Scientist: A glutamate sits on an exposed strand of this target, an Imm50 family immunity protein from Sphingobacterium, right where a 63-residue minibinder lies alongside it.

Target: MLLLNIENRDIIKGIYKEKEPRLEDLTLREVSIITGLDVRLIVKFDTRDLPESLPIKWRVRNVNCVQFVVECVDVKLKIVDIIDECQHIKLEIHKEIDSKTVVFRDVFEKVVLALEVKWIYVRSIVGYTDSYEL

Starting binder: NVKDQILSWVDRFLEKISKKNPYEMDQYYEEKDGSEYLYINIVLYDKKTGKILRIIKIILRLR

Predicted structure:
């Protein structure tokens, strides 16, 4: 899903290889909205879905969490309703003819963010160690 | 109107979250290349641990 919908796929394949990270249990860390001639939206979120073969520097640090920074370009905001602590969220991306629909849902399946975007870029993928229940 | 939609969301977010979590907010204007921008930065903290839970950053071009 993510690989099919982003412009710079190689950044994900460089880390995840044949695996695609799941987008079903994320923690939303940052939301940035920038208006100008168009609207850009940048989200930072964490996943516990690790590559099958961890980079050696991540193994040495006992990395257990991966943080993605995703930029959406030429955004039309449909729903902006992130009001609660958004842990354990789901990200859905649906390809349209000339655009993509990006939807974030909370644990109750409520839409907290819905966008129509032209391009999606992954700006960063960084491993780190976070404490959480296993 | 996109600006109104975003500002309404910020108001609703702060109203709900301020009852549950500590937060910091900074708001300022900046002129850049003949345009005026409004910056809104919000940091939400975990009440129990003091860790940052979420950051919201908004840049609105006003003119």
């Amino acid at each position: 899903m993510l690989l099919l919908n982003i412009e710079n796929r190689d950044i994900i394949k460089g880390i995840y290889k044949e695996k695609e990270p799941r987008l079903e249990d994320l923690t939303l860390r940052e939301v940035s909205i920038i208006t100008g001639l168009d609207v850009r939206l940048i989200v930072k979120f964490d996943t516990r879905d690790l590559p099958e073969s961890l980079p050696i520097k991540w193994r040495v640090r006992n990395v257990n969490c991966v943080q993605f920074v995703v930029e959406c370009v030429d955004v039309k905001l449909k729903i902006v309703d992130i009001i609660d602590e958004c842990q354990h969220i789901k990200l859905e991306i649906h390809k349209e003819i000339d655009s993509k629909t990006v939807v974030f849902r909370d644990v109750f399946e409520k839409v907290v963010l819905a966008l129509e975007v032209k391009w999606i870029y992954v700006r960063s993928i960084v491993g780190y160690t976070d404490s959480y229940e296993l | 109107n996109v600006k109104d939609q975003i500002l309404s969301w910020v108001d609703r977010f702060l109203e709900k979250i301020s009852k549950k979590n500590p937060y910091e907010m900074d708001q300022y204007y900046e002129e850049k290349d003949g345009s005026e921008y409004l910056y809104i930065n919000i940091v939400l903290y975990d009440k129990k641990t003091g860790k940052i839970l979420r950051i919201i950053k908004i840049i609105l071009r006003l003119r």

How do the two fit together?

Colleague: The binder's third strand pairs with the target's strand from Arg29 to Thr35, passing that glutamate, Glu30. Its helix covers the target's Ile33 and the stretch from Leu77 to Asp84. All the structures and outcomes here are model predictions, untested by experiment. Each trial is compared with the reference, the best design so far.

Scientist: The first trial puts glutamate in place of the binder's Ile56, which grazes the target's Val31. Any binding penalty?

Colleague: Yes, a predicted penalty. Glu56 only brushes the target's Val31 and Ile82, and the binder's Trp9 stops packing on Ile82. A charge probably sits poorly among these hydrophobic residues.

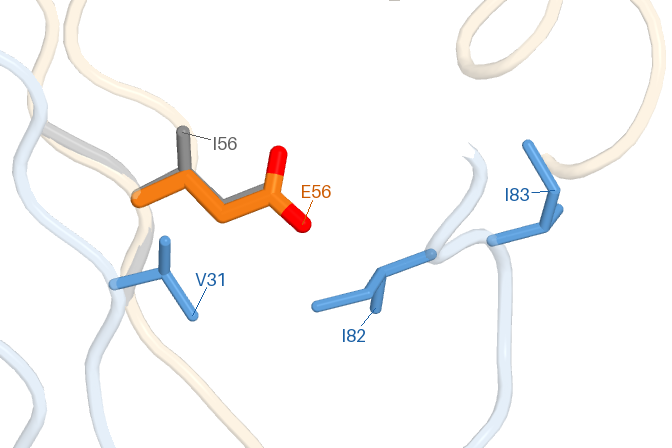
Glutamate in place of Ile56 near Val31, Ile82 and Ile83, with the old side chain gray, the new one orange and target residues blue. In every panel, a dashed line is a polar contact in that particular model; a bond that most other predictions lack is treated as absent in the text.

Scientist: The binder's Lys57 lies against the target's Glu30 and Ser32, forming a salt bridge with Glu30. Is tyrosine in place of Lys57 an upgrade?

Colleague: No, a large predicted downgrade. Tyrosine keeps the packing and the backbone pairing but loses the salt bridge, which suggests that the positive charge matters here.

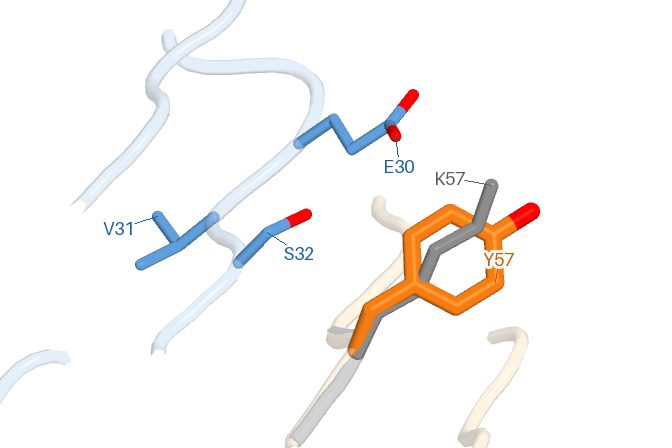
Tyrosine in place of Lys57, with the target's Glu30, Val31 and Ser32.

Scientist: Next come valine in place of Ile52 and tryptophan in place of Ile55. The binder's Ile52 skims the target's Arg29, while Ile55 pairs with the backbone of Arg29 and Val31 and rests on Glu30. Would this variant hurt the binder's grip?

Colleague: Yes, it is expected to weaken binding. Both positions keep their contacts, but the binder's Trp9 lets go of the target's Ile33 and Ile82. Neither mutation can be blamed individually.

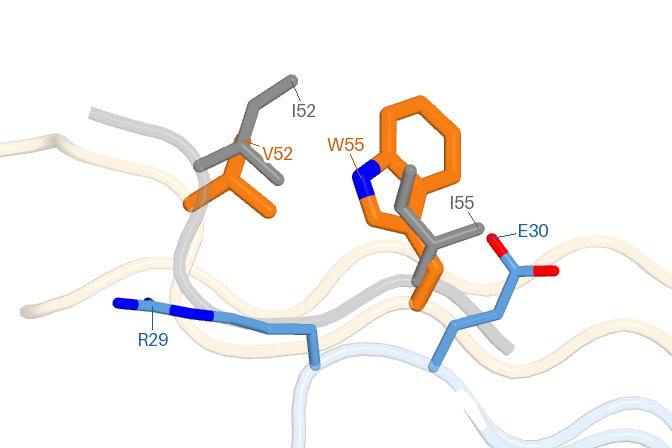
Tryptophan in place of Ile55 and valine in place of Ile52, with the target's Arg29 and Glu30.

Scientist: I'm tempted to skip glutamate in place of Gln5 with valine in place of Ile55. The binder's Gln5 only lightly touches the target from Leu77 to Val80. Would I miss a better binder?

Colleague: No, skip it; predicted binding declines. Val55 keeps isoleucine's contacts, but Glu5 has no steady partner, and the binder's Ile6 and Trp9 leave the target's Ile33. The helix may be seated less well, though either mutation could be responsible.

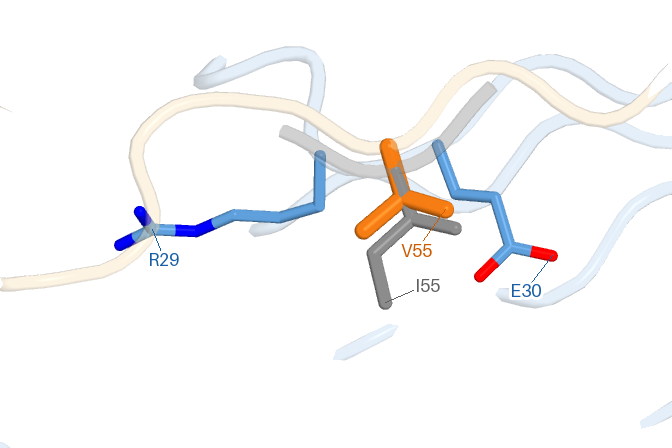
Valine in place of Ile55, with the target's Arg29 and Glu30.

Scientist: What about alanine in place of Ile55 with tryptophan in place of Leu60, a binder residue resting on the target's Thr35? Should I worry about binding?

Colleague: Yes, it is predicted to worsen sharply. Ala55 preserves the strand pairing, while Trp60 hardly reaches the target's Thr35. Alanine's low strand propensity or tryptophan's bulk could be the cause.

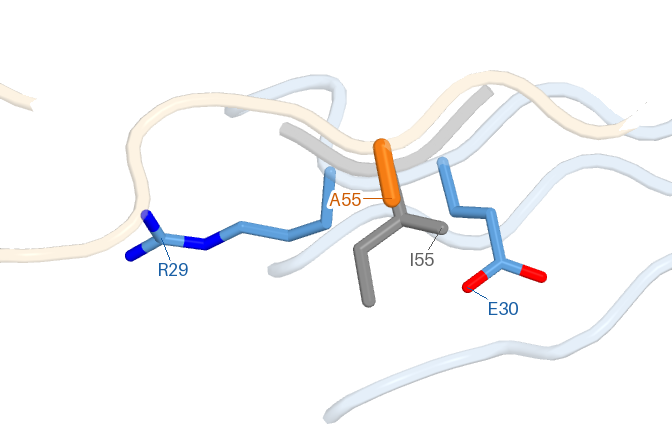
Alanine in place of Ile55, with the target's Arg29 and Glu30.

Scientist: The binder's Ile59 pairs with the backbone of the target's Ile33 and Thr35 and leans on Ile34. Does threonine in place of Ile59 make a better binder than the reference?

Colleague: Yes, it is predicted to be better, and it becomes the reference. Thr59 keeps the same contacts. Elsewhere, the binder's Gln5 and Leu53 gain hydrogen bonds to the target's Leu77 and Gln87, respectively. Threonine is beta-branched like isoleucine, which suits a strand, but the local contacts don't explain the gain.

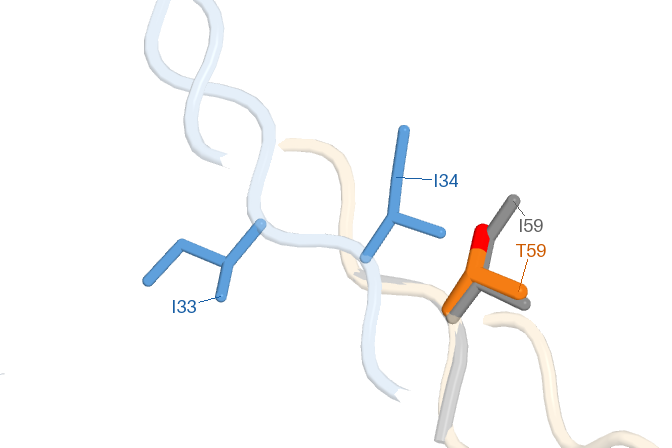
Threonine in place of Ile59, with the target's Ile33 and Ile34.

Scientist: The binder's Ile58 just reaches the target's Ile33. Any penalty from phenylalanine in place of Ile58?

Colleague: Yes, a heavy one in the prediction. Phe58 does pack on the target's Ile33, but the binder's Ile6 loses both Ile33 and Leu77, and its Gln5 loses the bond to Leu77. The ring seems to win its contact by crowding out the helix.

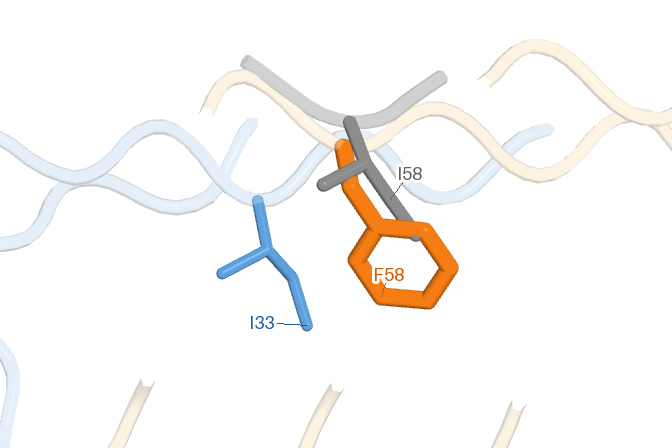
Phenylalanine in place of Ile58, with the target's Ile33.

Scientist: In the binder's helix, Phe13 sits against the target's Ile83. Is tryptophan in place of Phe13 an upgrade?

Colleague: No, a steep computed downgrade. Trp13 shifts to the target's Ile82, packing there and bonding to its backbone, while the binder's Trp9 loses its own bond to Ile82 and its contact with Ile33. Two large rings a helical turn apart may compete for space.

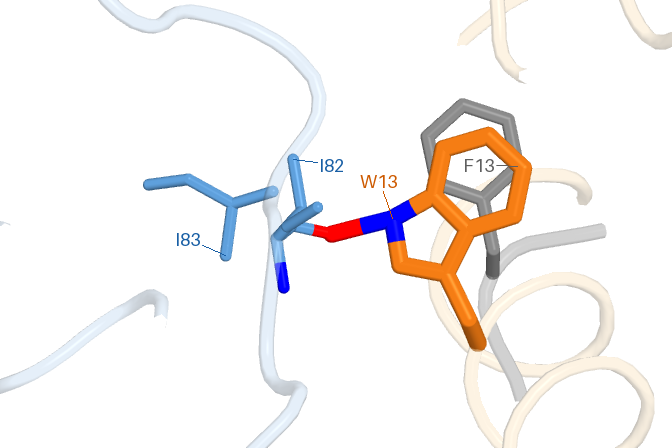
Tryptophan in place of Phe13, with the target's Ile82 and Ile83.

Scientist: The binder's Lys16 and Ile17 touch the target's Ile83 and Asp84, respectively. Would methionine in place of Lys16 with valine in place of Ile17 hurt the grip?

Colleague: Yes, the modelled grip is much weaker. Met16 stays on the target's Ile83, but Val17 has no lasting contact, and a new salt bridge from the binder's Lys20 to the target's Asp84 doesn't compensate. Shorter reach at 17 or lost charge at 16 might explain it.

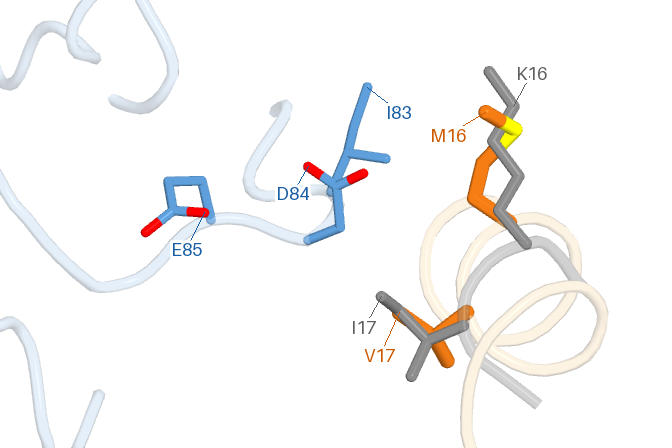
Methionine in place of Lys16 and valine in place of Ile17, with the target's Ile83, Asp84 and Glu85.

Scientist: Back to the binder's Ile55, which rests on the target's Glu30. If I drop aspartate in place of Ile55 from the panel, do I miss a better binder?

Colleague: No, drop it; predicted binding falls a long way. Asp55 puts a negative charge beside the target's Glu30 and loses the backbone pairing with Arg29. Repulsion, together with aspartate's poor fit in strands, probably frays this end of the pairing.

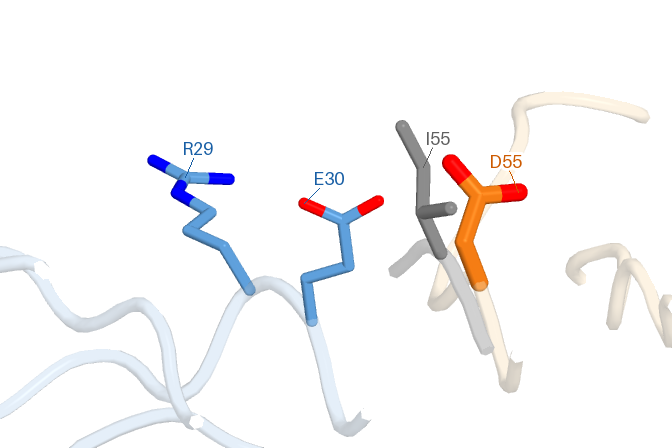
Aspartate in place of Ile55, with the target's Arg29 and Glu30.

Scientist: The binder's Arg12 bonds to the backbone of the target's Val80 and forms a salt bridge with Asp81. Should I be worried about leucine in place of Arg12?

Colleague: Yes, binding is predicted to worsen. Leu12 finds no stable contact, presumably because it has neither arginine's reach nor its charge and hydrogen-bond donors.

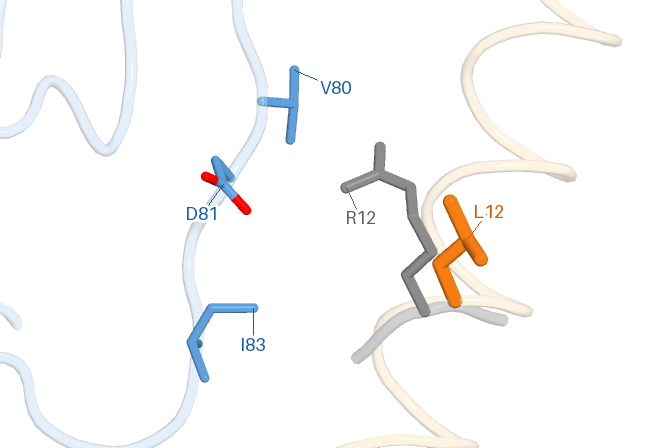
Leucine in place of Arg12, with the target's Val80, Asp81 and Ile83.

Scientist: The binder's Leu53 lies on the target's Glu85 and Gln87, with a backbone hydrogen bond to Gln87. Does histidine in place of Leu53 beat the reference?

Colleague: No, it is computed to be a far poorer binder. His53 gives up those contacts and merely grazes the target's Leu28 and Asp84. The binder's Arg12 also loses its salt bridge. A flat, polar ring may not settle where leucine does.

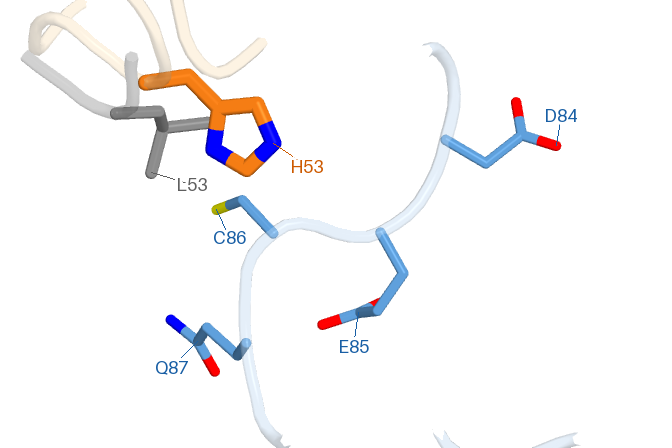
Histidine in place of Leu53, with the target's Asp84, Glu85, Cys86 and Gln87.

Scientist: Now phenylalanine in place of both Trp9 and Arg61. The binder's Trp9 covers the target's Ile33, Val80 and Ile82 and bonds to Ile82's backbone. Its Arg61 touches the target's Gly36 and makes a backbone bond to Thr35. Any penalty?

Colleague: None; it's a predicted bonus, and both mutations join the reference. Phe9 packs on the target's Val80, Asp81 and Ile82 without the hydrogen bond, and Phe61 keeps arginine's contacts. The binder's Lys20 gains a salt bridge to the target's Asp84. The smaller ring at 9 may fit more easily, but the credit belongs to the pair.

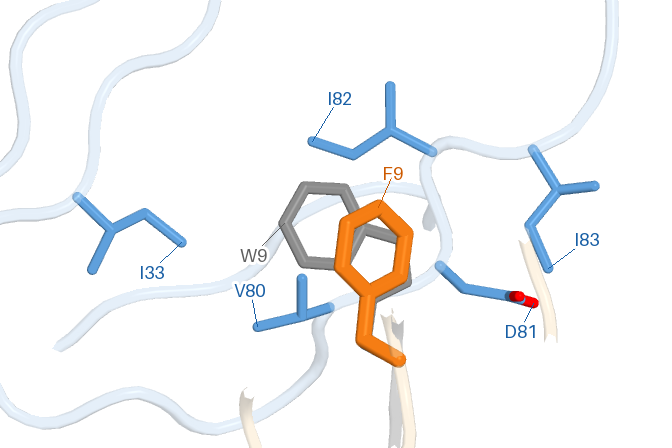
Phenylalanine in place of Trp9, with the target's Ile33, Val80, Asp81, Ile82 and Ile83.

Scientist: Lys51, in a binder loop, leans on the target's Tyr132. Is arginine in place of Lys51 an upgrade?

Colleague: No, the prediction is more of a sidegrade, so the reference stays. Arg51 still touches the target's Tyr132 and adds a salt bridge to Asp130, but it also approaches the positive Arg29. Attraction and repulsion may cancel.

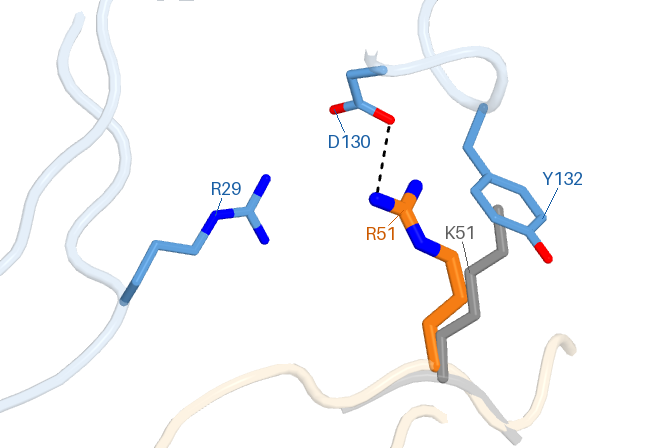
Arginine in place of Lys51, with the target's Arg29, Asp130 and Tyr132.

Scientist: The binder's Arg54 bonds to the backbone of the target's Ile83 and Asp84 and touches Cys86. Would leucine in place of Arg54 hurt the grip?

Colleague: No, it is predicted to improve it, and this becomes the reference. Leu54 gives up those contacts and packs on the target's Leu28 and Arg29. Arginine's partners shift from one variant to another, so a hydrophobic contact at the start of the paired strand may be worth more than those variable bonds.

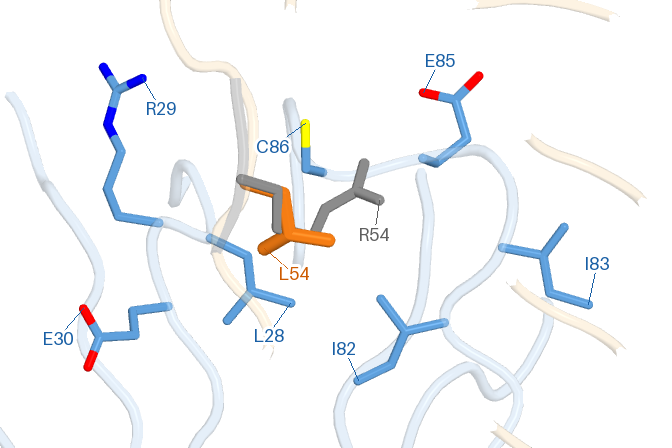
Leucine in place of Arg54, with the target's Leu28, Arg29, Glu30, Ile82, Ile83, Glu85 and Cys86.

Scientist: I'm tempted to leave out arginine in place of Lys20 with threonine in place of Ile55. The binder's Lys20 pairs with the target's Asp84, and its Ile55 still rests on Glu30. Would I miss a better binder?

Colleague: No, it is expected to bind about the same, so neither is kept. Arg20 maintains the salt bridge and Thr55 the strand contacts, probably because one preserves the charge and the other the branched shape.

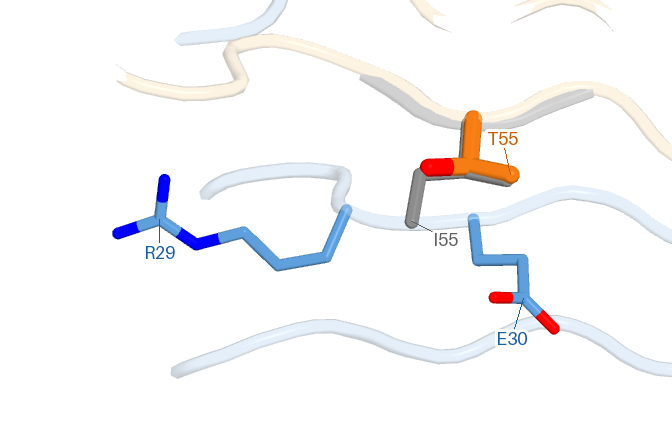
Threonine in place of Ile55, with the target's Arg29 and Glu30.

Scientist: Take arginine in place of both Lys20 and Lys51. The binder's Lys20 has that salt bridge, and its Lys51 now just brushes the target's Ser131. Should I worry?

Colleague: No, predicted binding seems unaffected, and the reference stands. Arg20 holds the target's Asp84. Arg51 reaches the target's Asp130 and Tyr132 but again sits near Arg29, probably the same trade-off as before.

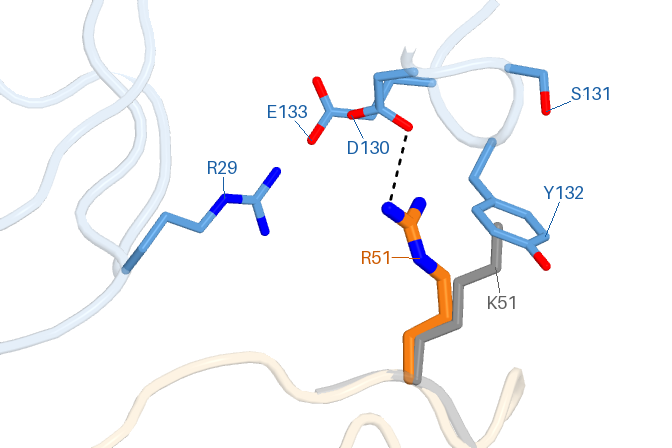
Arginine in place of Lys51, with the target's Arg29, Asp130, Ser131, Tyr132 and Glu133.

Scientist: Is arginine in place of Lys20 with isoleucine in place of Val43 better than the reference? Val43, on the binder's second strand, has no steady target contact.

Colleague: No, they're on par in the prediction, so nothing carries forward. Ile43 also stays off the target, and Arg20 repeats lysine's salt bridge to the target's Asp84.

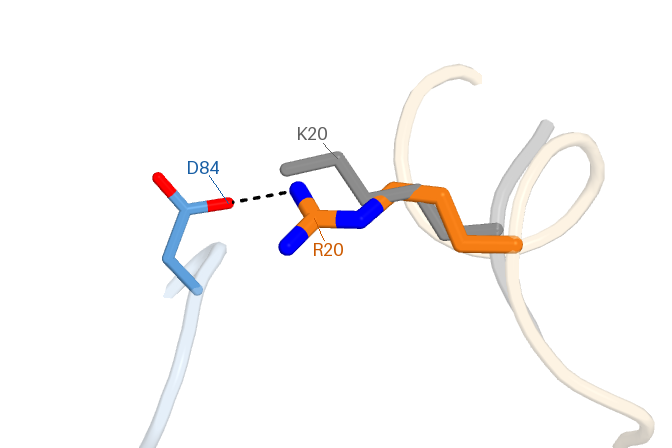
Arginine in place of Lys20, with the target's Asp84.

Scientist: Any penalty from threonine in place of Ile55 alone, at that binder position beside the target's Glu30?

Colleague: None predicted, and no bonus either, so isoleucine stays. Thr55 keeps the backbone pairing with the target's Arg29 and Val31 and the packing on Glu30. Given the aspartate result, an uncharged, strand-friendly side chain seems to matter more than hydrophobicity.

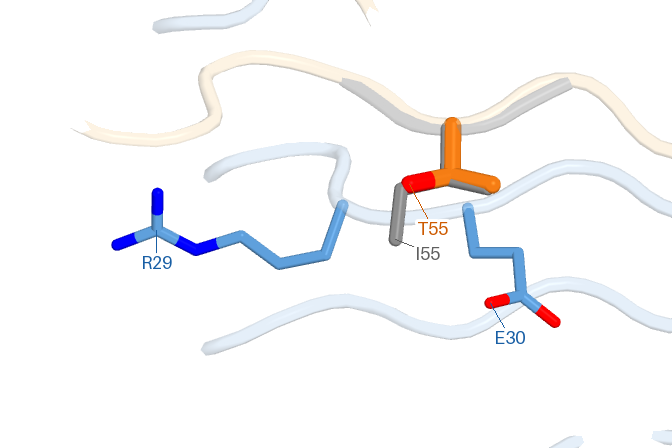
Threonine in place of Ile55, with the target's Arg29 and Glu30.

Scientist: Which design is best overall?

Colleague: The one with threonine in place of Ile59, phenylalanine in place of Trp9 and Arg61, and leucine in place of Arg54. It is predicted to bind far better than the start, with a confidently modelled interface.

Final binder: NVKDQILSFVDRFLEKISKKNPYEMDQYYEEKDGSEYLYINIVLYDKKTGKILLIIKITLFLR

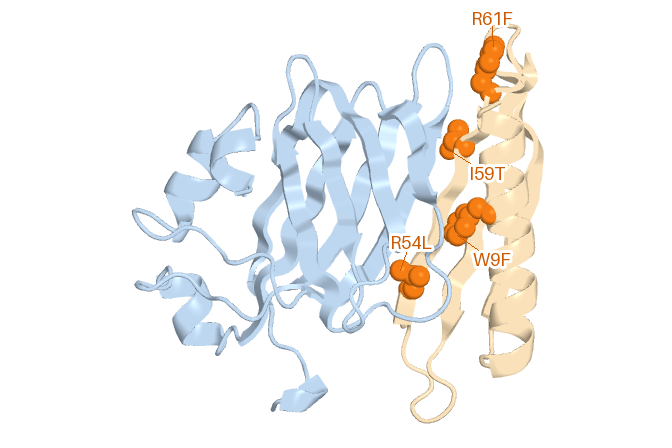
The final complex, with the target pale blue, the binder pale orange and side chains that differ from the start as orange spheres.

Scientist: So what does this target want from a binder?

Colleague: The predictions favor a strand paired with the target from Arg29 to Thr35. Along that binder strand, they favor leucine at 54 against the target's Leu28, isoleucine or threonine at 55, lysine at 57 for the target's Glu30, and threonine at 59. Positions 53, 56 and 58 do better with their original aliphatic side chains than with the alternatives tried.

On the binder's helix, Ile6 covers the target's Ile33 and Leu77, and phenylalanines at 9 and 13 cover Val80 and Ile82, although Phe9 is only assessed together with Phe61. Arginine at 12 reaches the backbone of the target's Val80, and lysine or arginine at 20 meets its Asp84.

The predictions argue against acidic residues at binder positions 55 and 56, larger rings at 13 and 58, and removing the positive charge at 12 or 57. A new contact is a poor bargain when it appears to dislodge the helix or brings like charges together.